# Shaping a nanobody against a PqqD family chaperone

A glutamate on a helix, beside a strand carrying two consecutive tyrosines, marks this site on a lasso peptide biosynthesis PqqD family chaperone from Oscillatoriales. All structures and outcomes here come from a structural model and, however plausible, have not been checked by experiment.

Target, possibly one domain of the protein: MITQQSVVTIAPDRLASELEGEMVVLDLKSGAYYGLNEVGTDIWKAIEEPKSVSEVIEIVVTKYDVEKEQCKQDTIALLQELEATGLIEVKDAAMA

Starting nanobody: QVQLVESGGGLVQAGGSLRLSCAASGRTESIATMGWFRQAPGKEREFVAAILVATGNTYYADSVKGRFTISRDNAKNTVYLQMNSLKPEDTAVYYCAATNSISTGARSKADYDYWGQGTQVTVSS

Structure prediction before any mutation:
């Protein structure tokens, strides 16, 4: 379960290429490829080094100047989808 | 390449129900989101519902919340739209759509890469 204290990072064996502000990510094991829109691309680039979910939310809220609570919910949902797809790894900070 | 084929459209009385199906074939392993749109005569194609493949999370247009349910058979690459309590204003051509893009806000036709041919739903009063 992803919380604001969780730490996210890019999963191994993924190749990413950015074109015109949008990312395409290739899963080397399955051959599947996925697109990320502008917001998803910003998140991907931010977590190239591990970051807490709260840090990711702040980056998105600051850049897009949008309603904060909705942005938080959408960001967490996007991170959940990325984890479930296998593109990111999530580590809970509960034991820290 | 992905091909989408809709089925299940038809004529139904107001208050009735229909279930639409959309079968995906081709290179389906990269599909991240599937959804339904509709286009009534003289109107723009509008968002109806979407389902995220990995989590199963669903999203609906306000006009259909509580009446329509999107679901997916993970094993068959098939998405369904259960339409209950149908109204004459639900009359439209319904289109299945899919995208490889991972997003929780794919509510615009521009967000979708692949489209079906459409199936007519007509709700008589």
């Amino acid at each position: 379960m992803i919380t604001q204290q969780s730490v996210v990072t890019i999963a191994p064996d993924r190749l990413a290429s950015e074109l015109e502000g949008e990312m395409v990510v290739l899963d080397l094991k399955s051959g599947a490829y996925y697109g990320l829109n502008e917001v998803g691309t910003d998140i991907w680039k931010a977590i190239e080094e591990p970051k807490s979910v709260s840090e990711v939310i702040e980056i998105v809220v600051t850049k897009y100047d949008v309603e904060k609570e909705q942005c938080k919910q959408d960001t967490i949902a996007l991170l959940q989808e990325l984890e479930a797809t296998g593109l990111i790894e999530v580590k809970d900070a509960a034991m820290a | 390449q992905v091909q989408l084929v809709e089925s299940g459209g038809g004529l139904v009385q107001a208050g009735g129900s229909l279930r639409l199906s959309c079968a995906a074939s081709g290179r389906t392993e990269s599909i991240a989101t599937m959804g339904w749109f509709r286009q009534a005569p003289g109107k723009e194609r509008e968002f109806v519902a979407a389902i995220l493949v990995a989590t199963g999370n669903t999203y609906y247009a306000d006009s259909v919340k509580g009446r329509f349910t999107i679901s997916r058979d993970n094993a068959k690459n098939t998405v369904y739209l259960q339409m209950n309590s149908l109204k004459p204003e639900d009359t439209a051509v319904y289109y299945c759509a899919a995208t490889n893009s991972i997003s929780t806000g794919a509510r615009s036709k521009a967000d979708y890469d692949y489209w079906g041919q459409g199936t007519q739903v007509t709700v008589s009063s």

Numbering is sequential along each chain and follows no antibody scheme. Residues belong to the nanobody unless marked as the target's. Each mutant is made from, and compared with, the incumbent, meaning the best design so far.

## Glutamate 29 to glycine, threonine 55 to valine, threonine 104 to isoleucine

Problem: Glu29 (CDR1) rests on target Ala32, Thr55 (CDR2) hydrogen-bonds to target Glu81, and Thr104 (CDR3) meets target Ala77 and Leu78. What happens when all three lose their polar groups?

Solution: Predicted binding is greatly reduced, and no reliable pose emerges. Valine cannot make threonine's side-chain hydrogen bond, but that is only one possible cause.

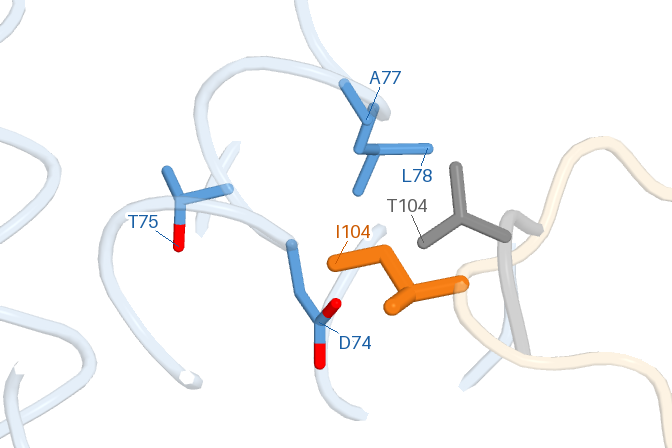
Threonine 104 to isoleucine, overlaid on the incumbent's pose near target Ala77 and Leu78, with the old side chain gray, the new orange and the target blue. Throughout, dashed lines are the polar contacts of just the one model drawn; the text counts only contacts that most of the models share.

## Serine 103 to alanine

Problem: Ser103 in CDR3 grazes target Asn37 and Leu78. Does its hydroxyl matter?

Solution: The mutant is inferior by the score, and its placement is uncertain. Such faint contacts explain little, though a nonpolar side chain may be unwelcome here.

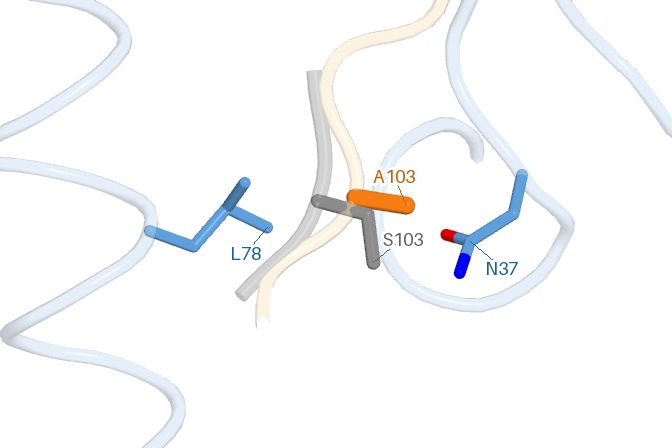
Serine 103 to alanine, beside target Asn37 and Leu78.

## Asparagine 100 to leucine, isoleucine 102 to alanine, threonine 104 to serine

Problem: Asn100 and Ile102 both pair backbones with target Gly35. Ile102 also packs against target Tyr34, Glu81, Leu82 and Thr85, and Thr104 against target Ala77 and Leu78. How does the rewritten CDR3 fare?

Solution: The modelled interface deteriorates sharply, leaving no dependable pose. Alanine probably underfills the space between strand and helix, although the other substitutions may contribute.

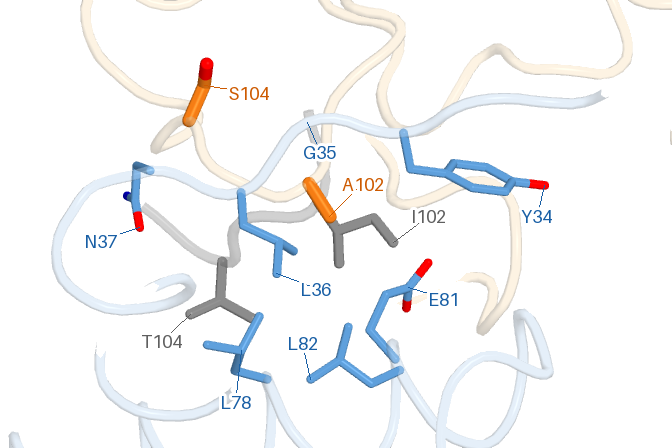
Isoleucine 102 to alanine and threonine 104 to serine, overlaid on the incumbent's pose near target Tyr34, Leu78 and Leu82.

## Threonine 55 to valine, serine 101 to aspartate, isoleucine 102 to tyrosine

Problem: Thr55 bonds to target Glu81, Ser101 lies on target Gly35, and Ile102 sits between strand and helix. What do these replacements do?

Solution: The mutant is predicted to bind far more weakly and cannot be placed with confidence. Tyrosine may crowd the pocket, or aspartate may repel nearby target glutamates.

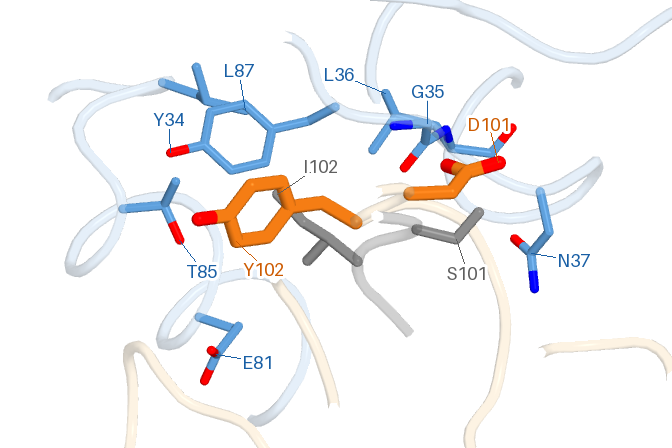
Isoleucine 102 to tyrosine and serine 101 to aspartate, overlaid on the incumbent's pose near target Tyr34, Gly35 and Glu81.

## Glutamate 29 to serine, leucine 52 to lysine, serine 103 to glycine

Problem: Glu29 packs on target Ala32, Leu52 (CDR2) leans on target Glu81, and Ser103 brushes target Asn37 and Leu78. How does this combination compare?

Solution: Predicted binding is improved, and the mutant becomes the incumbent. Lys52 keeps the packing on target Glu81 and adds a salt bridge, Gly103 hydrogen-bonds to that glutamate through its backbone, and Ser29 only skims target Ala32 and Tyr34. Ala54 and Thr55 give up hydrogen bonds to target Glu81, and Thr104 leaves target Ala77. Better partners for the carboxylate plausibly outweigh these losses, but no substitution is isolated.

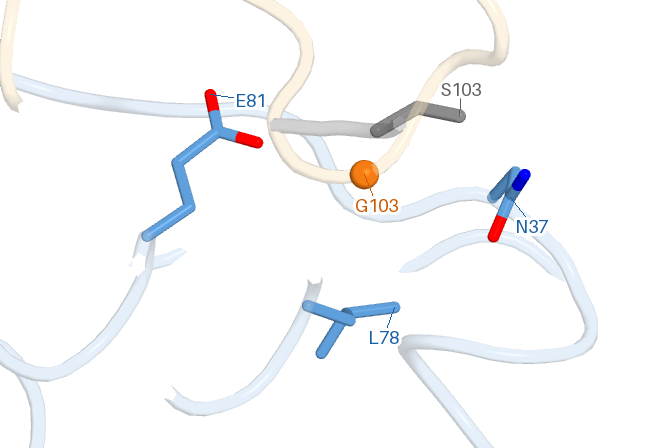
Serine 103 to glycine, beside target Asn37, Leu78 and Glu81.

## Threonine 33 to asparagine, lysine 52 to tyrosine, isoleucine 102 to valine

Problem: Thr33 (CDR1) grazes target Glu81, Lys52 pairs with its charge, and Ile102 fills a pocket that now includes target Leu36. What follows from changing all three?

Solution: The result is far inferior by the score, with no trustworthy pose. Tyrosine cannot form the salt bridge and valine offers one carbon fewer for packing; either could matter.

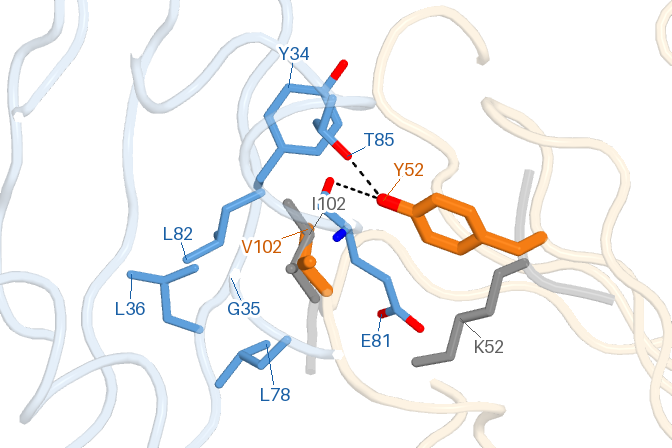
Isoleucine 102 to valine and lysine 52 to tyrosine, near target Tyr34, Glu81 and Leu82.

## Threonine 33 to serine

Problem: Thr33 only just reaches target Glu81. What is its methyl group worth?

Solution: Predicted binding is essentially unchanged, so the incumbent stays. Serine makes the same faint contact, suggesting that the methyl contributes little.

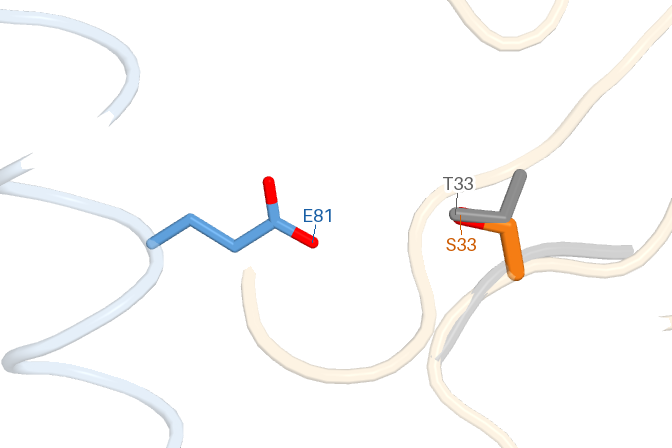
Threonine 33 to serine, beside target Glu81.

## Threonine 33 to isoleucine, threonine 55 to phenylalanine, glycine 103 to leucine

Problem: Thr33 and Thr55 brush the target helix around Glu81, to which the Gly103 backbone bonds. How do larger hydrophobic residues fare here?

Solution: The modelled interface deteriorates badly, and the pose is unresolved. Leucine may obstruct the backbone's close approach, though three enlargements cloud the cause.

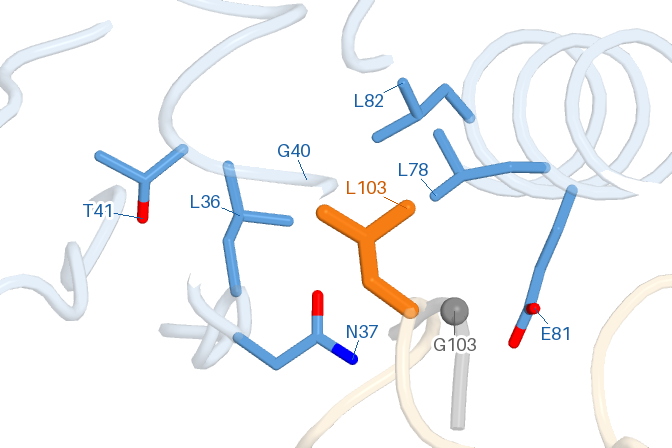
Glycine 103 to leucine, overlaid on the incumbent's pose near target Asn37, Leu78 and Glu81.

## Serine 30 to threonine, threonine 55 to proline, serine 101 to glycine

Problem: Ser30 (CDR1) packs on target Tyr33 and bonds to its backbone, while Thr55 and Ser101 lightly touch the helix and target Gly35, respectively. What effect does this trio have?

Solution: Predicted binding is heavily reduced, with no convincing placement. Proline restricts a backbone and glycine loosens it, so altered loop shapes are a possible reason.

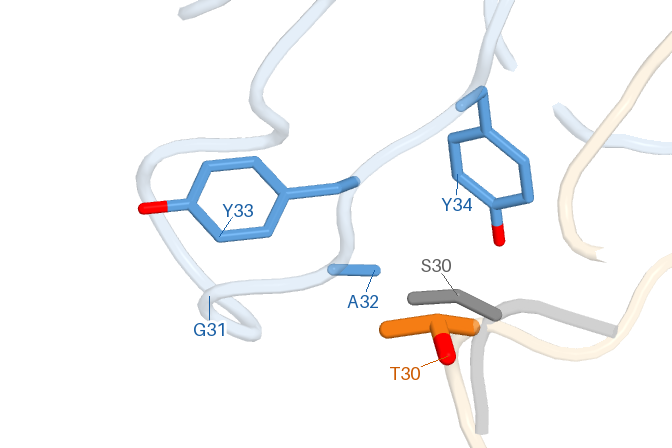
Serine 30 to threonine, beside target Ala32, Tyr33 and Tyr34.

## Serine 30 to glycine

Problem: Ser30 hydrogen-bonds to the backbone of target Tyr33. What happens without its side chain?

Solution: The two designs are about level by the score, and the incumbent stays. Gly30 merely skims target Ala32, Tyr33 and Tyr34, so the bond appears dispensable.

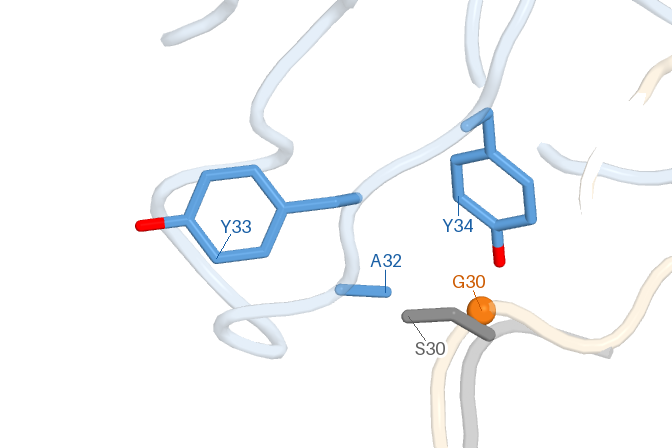
Serine 30 to glycine, beside target Ala32, Tyr33 and Tyr34.

## Serine 30 to glutamate

Problem: How does a longer, charged residue compare with Ser30 against target Tyr33?

Solution: This mutant is predicted to bind much more weakly. Glu30 keeps a bond to the backbone of target Tyr33 and packs on it and target Ala32, so contacts do not explain the drop. Partly burying a charge may be costly.

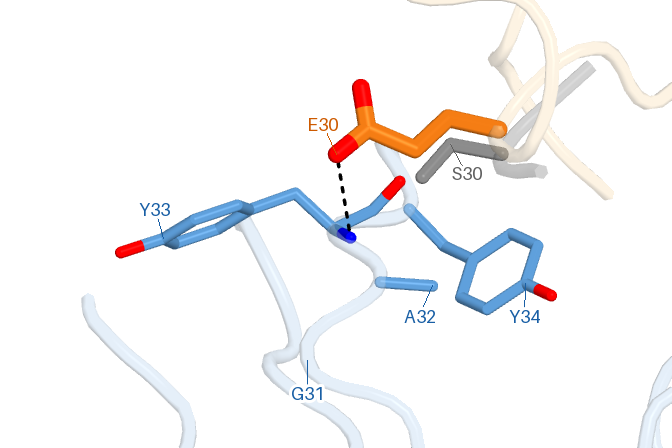
Serine 30 to glutamate, beside target Gly31 through Tyr34.

## Arginine 27 to phenylalanine, lysine 52 to tyrosine, alanine 54 to isoleucine

Problem: Arg27 (CDR1) lies on target Tyr33, Lys52 pairs with target Glu81, and Ala54 (CDR2) nestles against target Ala84 and Thr85. How do bulky, uncharged replacements compare?

Solution: Predicted binding is sharply reduced, and the model settles on no pose. Losing the salt bridge is again a suspect, as is crowding the helix.

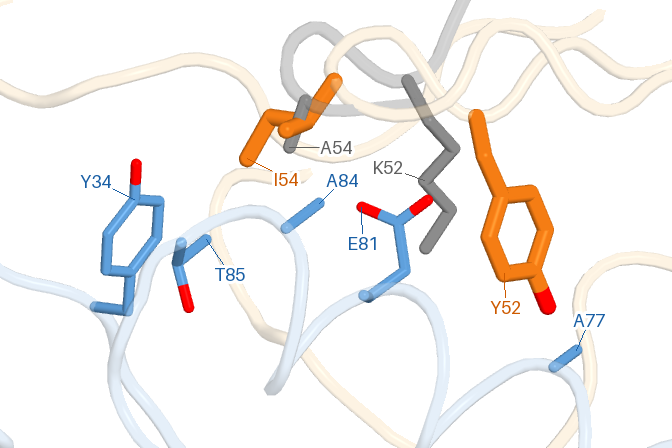
Alanine 54 to isoleucine and lysine 52 to tyrosine, near target Glu81, Ala84 and Thr85.

## Serine 101 to arginine

Problem: Ser101 makes only glancing contact with target Gly35. What does a long, positive side chain do?

Solution: The mutant is predicted to bind more tightly and becomes the incumbent. Arg101 packs on target Gly35. Its charge may also suit the acidic surroundings, although no salt bridge appears.

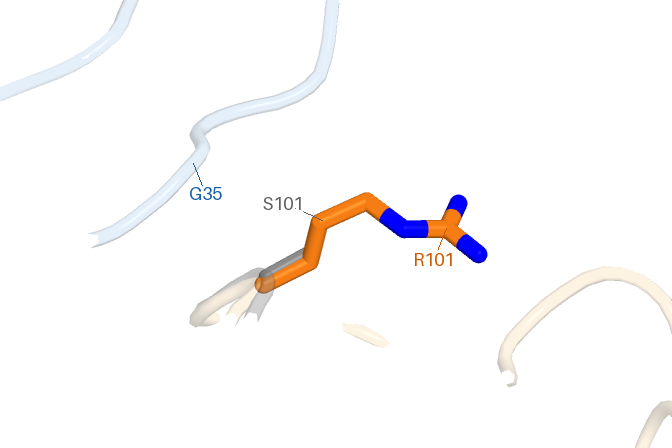
Serine 101 to arginine, beside target Gly35.

## Threonine 33 to alanine, alanine 106 to valine, aspartate 111 to phenylalanine

Problem: Thr33 grazes target Glu81, while Ala106 and Asp111 in CDR3 have no lasting target contact. Do these peripheral substitutions make a difference?

Solution: The modelled interface improves, and all three are carried forward. None of the new residues steadily touches the target, but Thr104 now packs on target Asp74 and Arg101 eases off target Gly35. An indirect effect on loop shape is plausible; individual contributions are unknown.

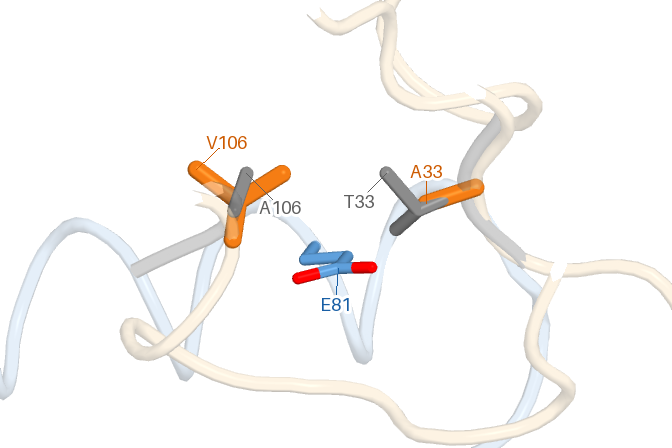
Threonine 33 to alanine and alanine 106 to valine, with target Glu81.

## Threonine 55 to isoleucine, asparagine 100 to serine, isoleucine 102 to serine

Problem: Thr55 brushes the helix, Asn100 and Ile102 pair with target Gly35, and Ile102 fills the pocket. What comes of replacing them?

Solution: The mutant is far inferior by the score and lacks a credible pose. A small polar serine probably serves the largely hydrophobic pocket poorly, though it is not tested alone.

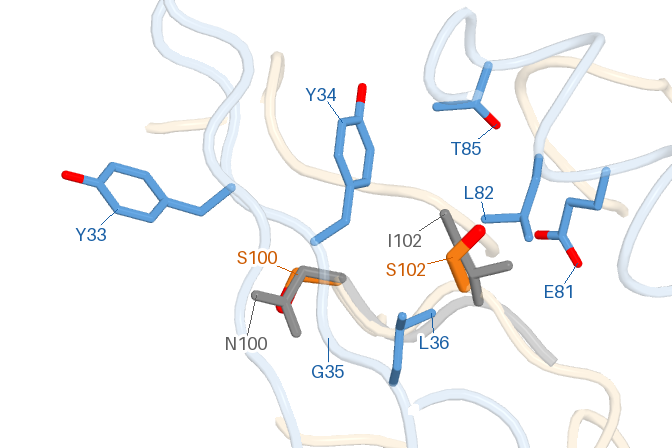
Isoleucine 102 and asparagine 100 to serine, overlaid on the incumbent's pose near target Tyr34, Gly35 and Leu82.

## Serine 30 to alanine, asparagine 100 to phenylalanine, isoleucine 102 to tryptophan

Problem: Ser30 bonds to target Tyr33, and Asn100 and Ile102 to target Gly35. How does this aromatic-rich mutant fare?

Solution: Predicted binding is greatly reduced, and the pose shifts. Trp102 adds packing on target Leu78 and a backbone bond to target Asn37, but Phe100 loses the bond to target Gly35 and Ala30 disengages. The binder's Ala32 leaves target Tyr34, and Ala54 leaves target Ala84 and Thr85. The rings may gain local contact by displacing the other loops.

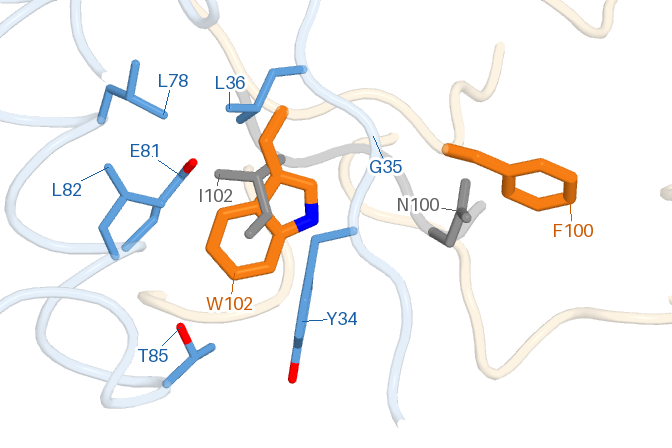
Isoleucine 102 to tryptophan and asparagine 100 to phenylalanine, near target Gly35, Leu78 and Leu82.

## Lysine 52 to proline, alanine 54 to leucine, arginine 101 to tyrosine

Problem: Lys52 pairs with target Glu81, Ala54 meets target Ala84 and Thr85, and Arg101 skims target Glu22, Gly35 and Glu81. What is the combined effect?

Solution: The modelled interface deteriorates severely, with no secure placement. Removing two positive charges near target glutamates may contribute, as may distorting CDR2.

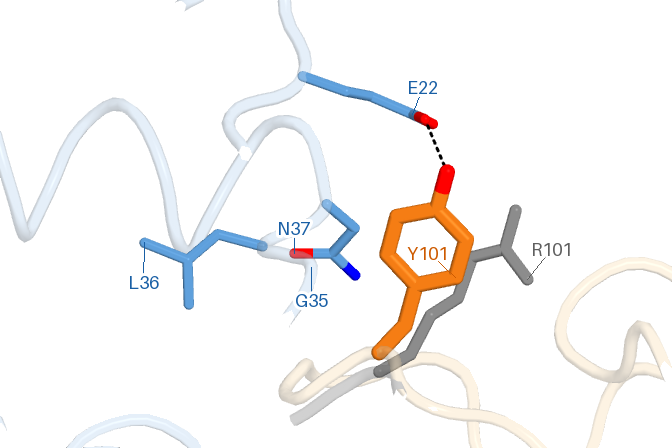
Arginine 101 to tyrosine, near target Glu22, Gly35 and Leu36.

## Arginine 101 to tyrosine

Problem: Arg101 lightly touches target Glu22, Gly35 and Glu81. What does tyrosine do on its own?

Solution: It is predicted to bind much more weakly. Yet Tyr101 hydrogen-bonds to target Glu22 and packs on it and on target Gly35 and Leu36, while Asn100 gains packing on target Tyr33. These contacts do not explain the loss; arginine's charge or flexibility may matter more.

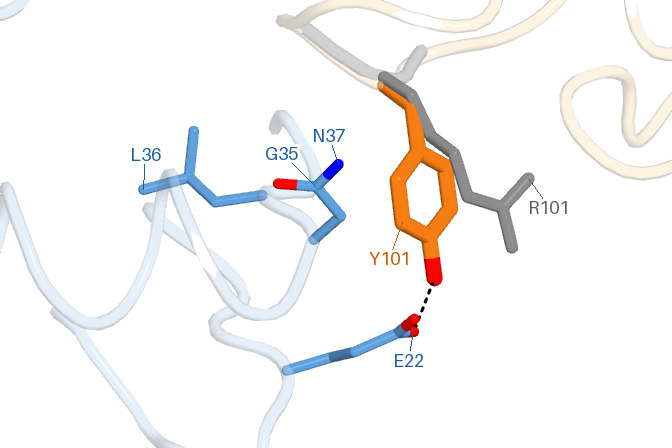
Arginine 101 to tyrosine, beside target Glu22, Gly35 and Leu36.

## Serine 108 to tyrosine

Problem: Ser108 in CDR3 has no persistent target contact. Does a larger residue change anything?

Solution: Predicted binding is about the same, and the incumbent stays. Tyr108 also remains clear of the target, which probably explains the indifference.

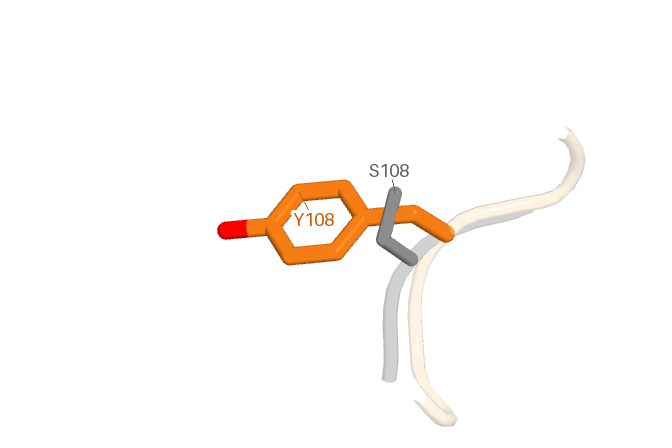
Serine 108 to tyrosine, with no target residue close enough to draw.

## The final design

The best design carries Ser29, Ala33, Lys52, Arg101, Gly103, Val106 and Phe111. It is far superior to the start by the score, and its interface is confidently predicted.

Final nanobody: QVQLVESGGGLVQAGGSLRLSCAASGRTSSIAAMGWFRQAPGKEREFVAAIKVATGNTYYADSVKGRFTISRDNAKNTVYLQMNSLKPEDTAVYYCAATNRIGTGVRSKAFYDYWGQGTQVTVSS

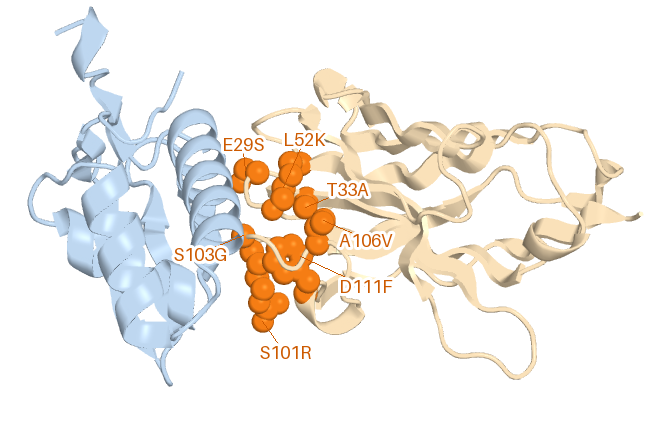
The final complex, target pale blue and nanobody pale orange, with side chains that differ from the start as orange spheres.

## What this target wants

The predictions favor a CDR3 that pairs with the backbone of target Gly35 through Asn100 and Ile102, setting a medium hydrophobic side chain among target Tyr34, Leu36, Glu81, Leu82 and Thr85. Every mutant replacing Ile102 fares much worse, though each has other substitutions too.

At target Glu81, the favored partners are a positive Lys52 and the backbone of Gly103, which arrive together. Arginine at 101 is preferred to serine or tyrosine. Around this core, the small Ala54 fits against the helix, Thr104 meets target Asp74, Arg27 and Ser30 engage target Tyr33, and the binder's Ala32 rests on target Tyr34. Position 30 accepts serine or glycine, while 108 tolerates tyrosine.

The predictions argue against glutamate at 30, tyrosine at 101 and alanine at 103 and, less directly, against resizing Ile102, enlarging Ala54 or removing the charge of Lys52. Extra contacts alone do not guarantee tighter predicted binding.